The site on the bacterial reactive intermediate/imine deaminase posed a mixed chemical problem. It offered small and branched nonpolar side chains along a strand and a helix, charged groups on that same helix, and backbone available for hydrogen bonding. A binder had to cover the nonpolar surface while accommodating the polar groups beside it.

Target sequence: MPFSPGVLAGSTLYVAGHLGRDPVTSQLAKGGIEGETRQALANIGEVLKAAGMSFRDVTTVTAFITDFKEFDRFNTVYREFFPKDPPARATVQVAALNAGARVELQMIAVKP

Starting binder, a 120-residue nanobody: QVQLVESGGGVVQPGRSLRLSCAASGFTSDFYAEGWYRQAPGKQRELVASISTNDGDPNYADSVKGRFTISRDNSKNTMYLQMNSLKPEDTAVYYCAKMAFRNRYLKTYWGQGTQVTVSS

All structures and binding outcomes here were computed predictions, and none was measured. Numbering runs sequentially along each chain rather than by an antibody scheme. Each candidate was compared with the reference, the best design up to that point.

## Candidate 1: F101I

When F101I was introduced into the starting binder's CDR3, predicted binding weakened. F101 had lain against target strand residues G6, V7, L8 and L13 and helix residues A50 and A51. With isoleucine, the binder could not be placed reliably. Isoleucine is also nonpolar, so the loss probably reflected size and shape, with a broad ring better able to span strand and helix. F101 stayed.

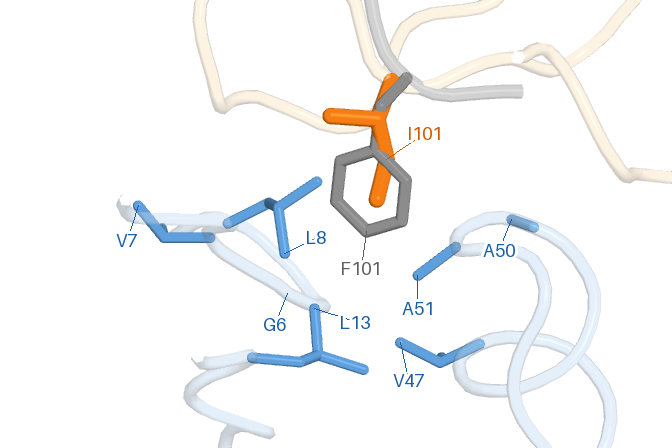
F101I beside target G6, V7, L8, L13, V47, A50 and A51, with the old side chain gray, the new one orange and target residues blue. Dashes in these pictures mark polar contacts in a single prediction; the description keeps to bonds found in a majority of the models.

## Candidate 2: F31N, N54S, R104G

The F31N, N54S, R104G variant was predicted to bind more tightly than the reference, and replaced it. In CDR1, F31 had rested on target A51 and G52, whereas N31 only grazed them and A50. In CDR2, S54 kept a faint contact with target G52 and lost one with K111. In CDR3, G104 preserved the backbone hydrogen bond to target L8, which needs no side chain. These contacts did not explain the gain, and no change could be credited alone.

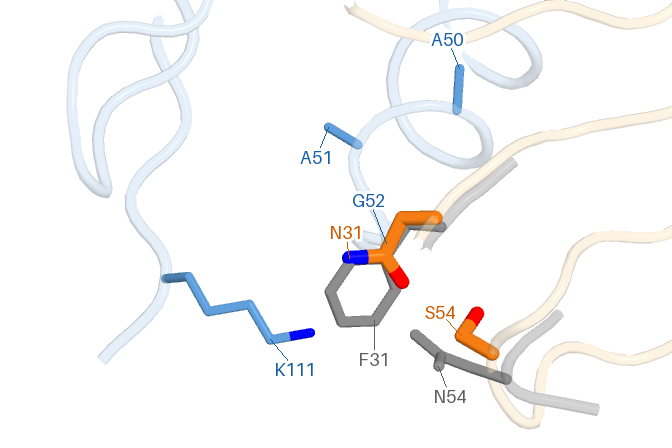
F31N and N54S near target A50, A51, G52 and K111.

## Candidate 3: Y32T, F101T, L106W

With Y32T, F101T and L106W, modelled binding came out far weaker, and the reference stood. Y32 had only brushed target K49 and A50, but L106 had met target P5 and V47 and hydrogen-bonded to the G6 backbone. No dependable complex emerged. Losing the ring at 101 or crowding position 106 could each have contributed.

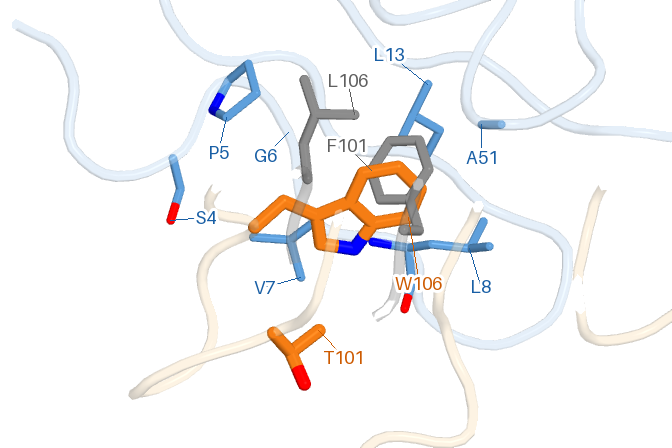
L106W and F101T with target S4, P5, G6, V7, L8, L13 and A51.

## Candidate 4: Y105R

Introducing Y105R into CDR3 left predicted binding essentially unchanged. Tyrosine had leaned on target V7; arginine reached target S4 instead, and the binder's L106 lost its contact with target P5. The exchange appeared roughly even, and Y105 was retained.

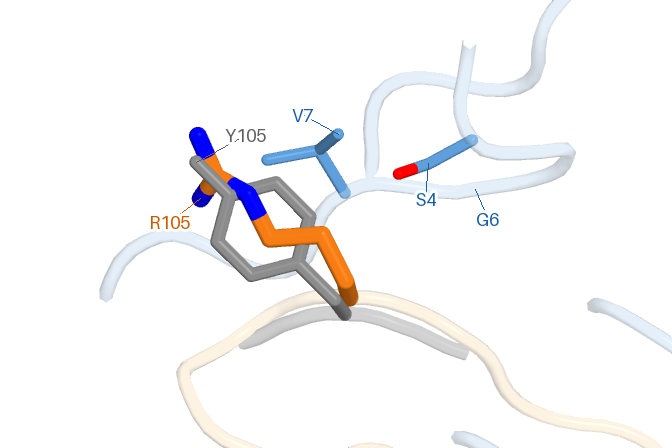
Y105R beside target S4, G6 and V7.

## Candidate 5: A33I

The A33I variant was computed to bind far more tightly and became the reference. In CDR1, alanine had touched K49 and A50 on the target helix, and isoleucine extended this to E46. Glutamate and lysine carry nonpolar carbons below their charged tips, which the larger side chain plausibly covered.

The interface also shifted elsewhere. Binder D55 formed a salt bridge with target K49, binder N31 settled against target A51, and framework Q44 moved from target D22 to T25. Hydrogen bonds from binder R45 to target D22 and binder S50 to target E46 were lost.

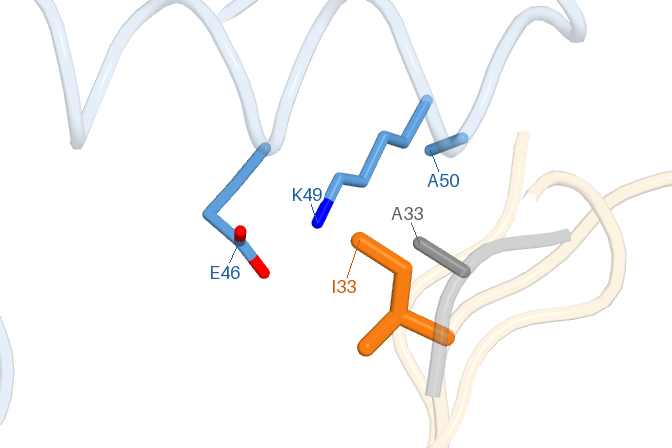
A33I against target E46, K49 and A50.

## Candidate 6: M99L

With M99L, expected binding was about equal to that of the reference. This CDR3 side chain traded contact with target E46 for contact with A50, a helical turn away. Either nonpolar residue seemed acceptable, and M99 stayed.

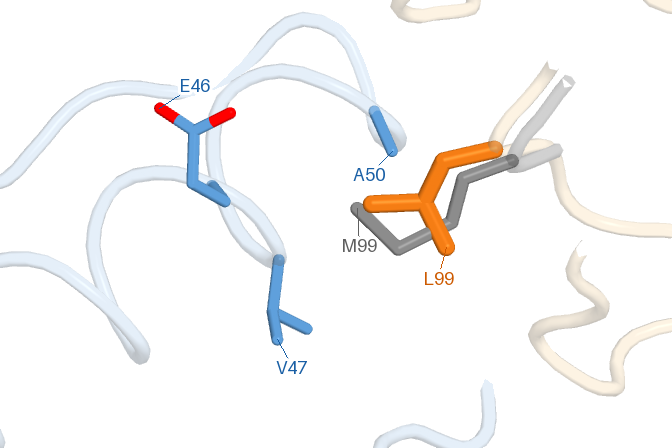
M99L beside target E46, V47 and A50.

## Candidate 7: N31E, F101M, Y105H

When N31E, F101M and Y105H were introduced, predicted binding fell sharply, and none was kept. N31 had contacted target A51 and G52, Y105 had contacted target V7, and F101 had bridged strand and helix. The variant had no trustworthy placement. Flexible methionine may have been a poor substitute for the ring, although its effect was not isolated.

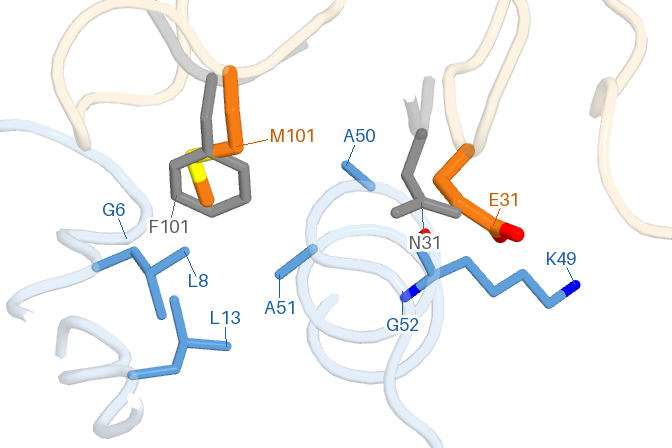
F101M and N31E with target G6, L8, L13, K49, A50, A51 and G52.

## Candidate 8: Y105R, K107Y

The Y105R, K107Y variant was predicted to bind more tightly, and both CDR3 changes were carried forward. R105 kept the tyrosine's contact with target V7 and added S4. Neither lysine nor tyrosine at 107 touched the target consistently. Y105R alone had been neutral, but that was before A33I, so the gain could have come from an indirect effect of K107Y, from arginine in its new setting, or from both.

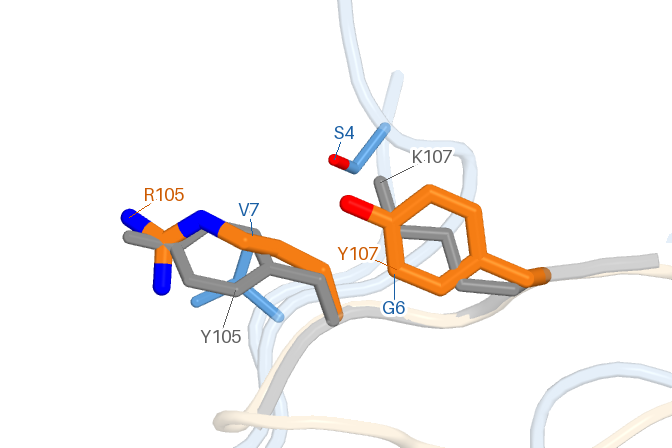
Y105R and K107Y with target S4, G6 and V7.

## Candidate 9: D30R, G104R

With D30R and G104R, computed binding came out weaker, and the reference was kept. Position 30 in CDR1 made no lasting target contact in either form. R104 preserved the backbone bond to target L8 and also lay against that residue, so the contacts did not explain the decline. Added positive charge or the loss of glycine's backbone freedom might have mattered.

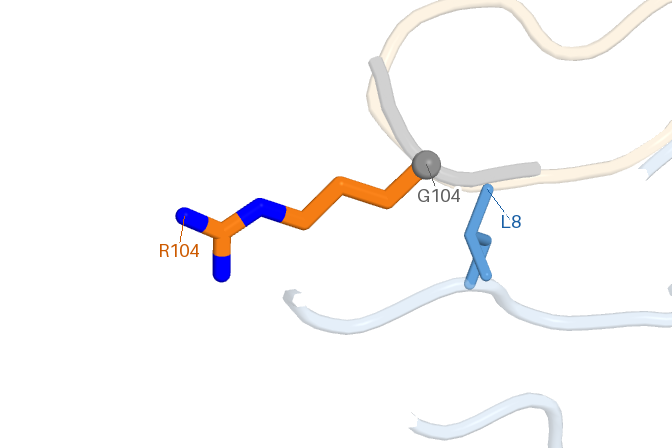
G104R beside target L8.

## Candidate 10: F101L

Introducing F101L greatly weakened predicted binding, so F101 remained. Without the ring against target G6, V7, L8, L13, A50 and A51, the binder's position became uncertain. Like isoleucine earlier, leucine was tested alone, and together they suggested that nonpolar character was insufficient without the reach and flat face of phenylalanine.

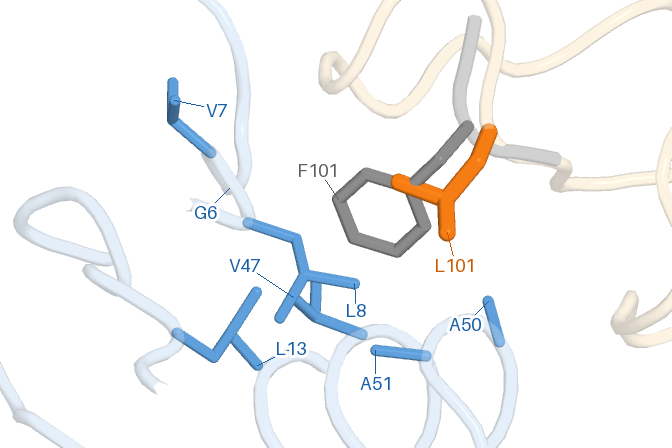
F101L among target G6, V7, L8, L13, V47, A50 and A51.

## Candidate 11: I33M, G104Y, R105L

The I33M, G104Y, R105L variant was modelled as binding far less tightly and was set aside. M33 still met target E46 and K49 but lost A50. Y104 kept the backbone bond to target L8 and added contact with V7, while L105 only skimmed target S4, G6 and V7. Binder M99 gained target V47 and A50, and framework W110 gained target V24, yet these additions did not compensate. A looser fit at 33 or 105 was one possible cause.

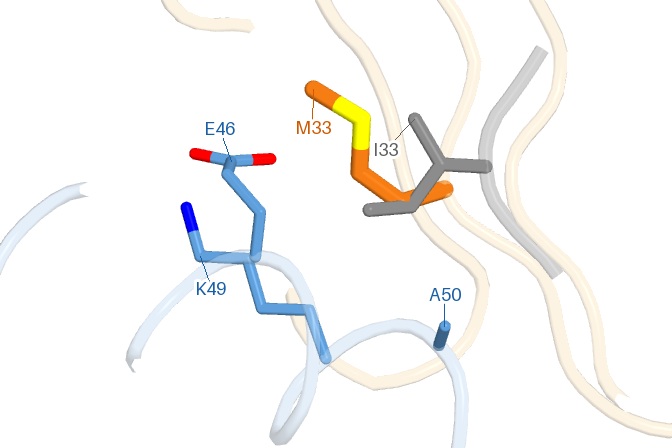
I33M against target E46, K49 and A50.

## Candidate 12: S54D, F101M

With S54D and F101M, predicted binding came out far weaker, and neither was adopted. S54 had lain at the fringe of target K49 and G52, whereas F101 had been central. No reliable arrangement was found. Given the single changes at 101, ring loss was the likelier cause, though the new charge at 54 could not be excluded.

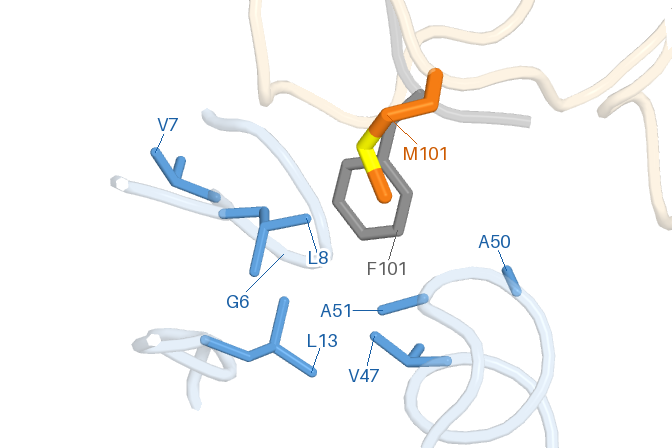
F101M among target G6, V7, L8, L13, V47, A50 and A51.

## Candidate 13: I33P, G104Q

When I33P and G104Q were introduced, expected binding dropped steeply, leaving the reference in place. P33 retained target K49 and A50 but lost E46, and binder N31 lost its hold on target A51 and G52. Proline restricts the backbone and may have reshaped CDR1. Q104 kept the backbone bond to target L8 and rested against it; its share of the loss was unknown.

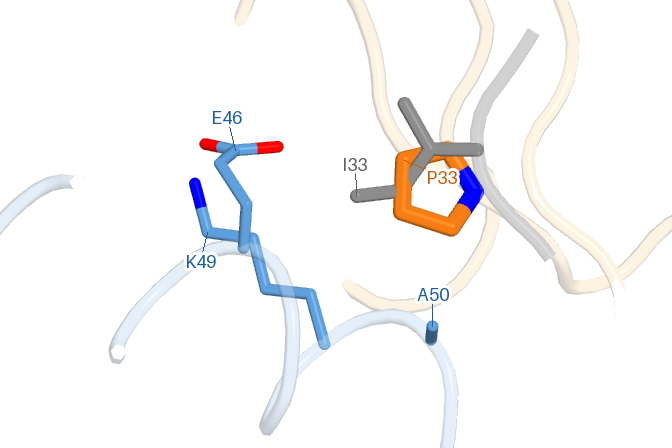
I33P beside target E46, K49 and A50.

## Candidate 14: F101Y, G104W, R105L

The F101Y, G104W, R105L variant was predicted to bind far less tightly and was dropped. All three positions had lined the target stretch from S4 to L8, and their new contacts could not be established. Tyrosine kept a ring but brought a hydroxyl to a nonpolar patch, while tryptophan added bulk at the backbone pairing. Either could have been costly, as could losing R105.

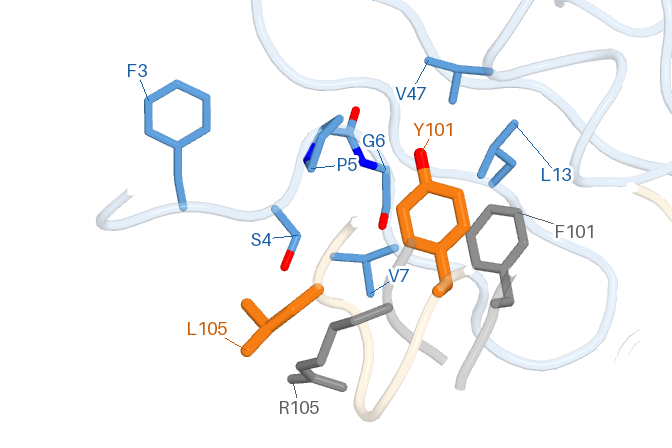
F101Y and R105L, overlaid on the earlier design's pose, with target F3, S4, P5, G6, V7, L13 and V47.

## Candidate 15: F101K, R105L, L106H

With F101K, R105L and L106H, computed binding came out far weaker, and the reference stood. L106 had paired with the target G6 backbone and nestled against G6 and V47, while R105 had met target S4 and V7. The variant found no well-defined binding mode. Charged lysine and polar histidine probably suited the nonpolar surface poorly, but the effects were inseparable.

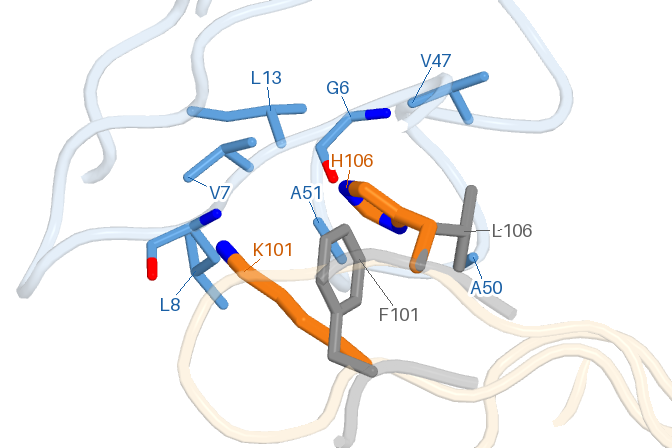
F101K and L106H, overlaid on the earlier design's pose, with target G6, V7, L8, L13, V47, A50 and A51.

## Candidate 16: P58T, M99R, G104R

Introducing P58T, M99R and G104R weakened predicted binding greatly, and none was retained. Position 58 in CDR2 had no persistent target contact, and R104 preserved the backbone bond to target L8. M99 had rested on target E46, whereas R99 only grazed P5, E46, V47 and A50, forming no salt bridge. Arginine may have fitted poorly there, and a new salt bridge from binder D57 to target K49 did not rescue the combination.

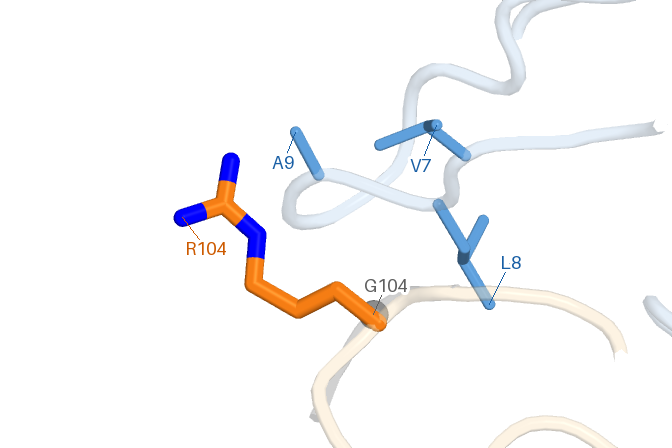
G104R beside target V7, L8 and A9.

## What the predictions favored

The best design was candidate 8, carrying F31N, A33I, N54S, R104G, Y105R and K107Y. It was predicted to bind far better than the start, with a confidently modelled interface.

Final sequence: QVQLVESGGGVVQPGRSLRLSCAASGFTSDNYIEGWYRQAPGKQRELVASISTSDGDPNYADSVKGRFTISRDNSKNTMYLQMNSLKPEDTAVYYCAKMAFRNGRLYTYWGQGTQVTVSS

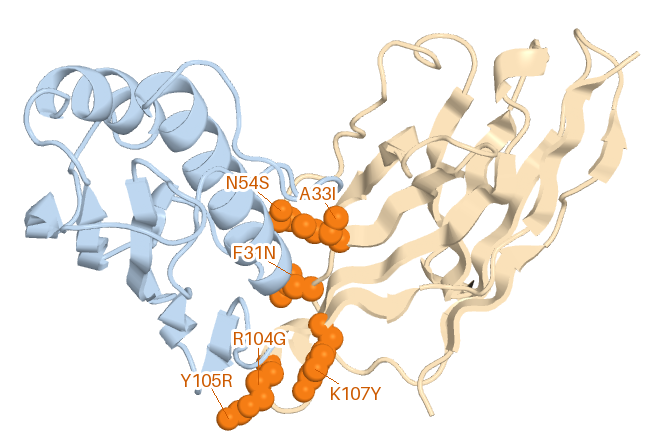
The final complex, with the target pale blue, the binder pale orange and side chains that differ from the start as orange spheres.

The predictions favored phenylalanine at binder position 101, spanning the target's strand and helix, and isoleucine at 33, covering target E46, K49 and A50. Binder G104 and L106 paired with the backbone of target L8 and G6. Position 99 accepted methionine or leucine, and 105 accepted tyrosine or arginine. At the edges, binder N31 met target A51 and G52, and framework Y37 and Q44 met target V24 and T25.

The clearest thing to avoid was replacing F101, even with another nonpolar residue. Larger residues at 104, methionine or proline at 33, arginine at 99, leucine at 105, and tryptophan or histidine at 106 also accompanied weaker predicted binding, but only alongside other changes, so those cautions were less certain.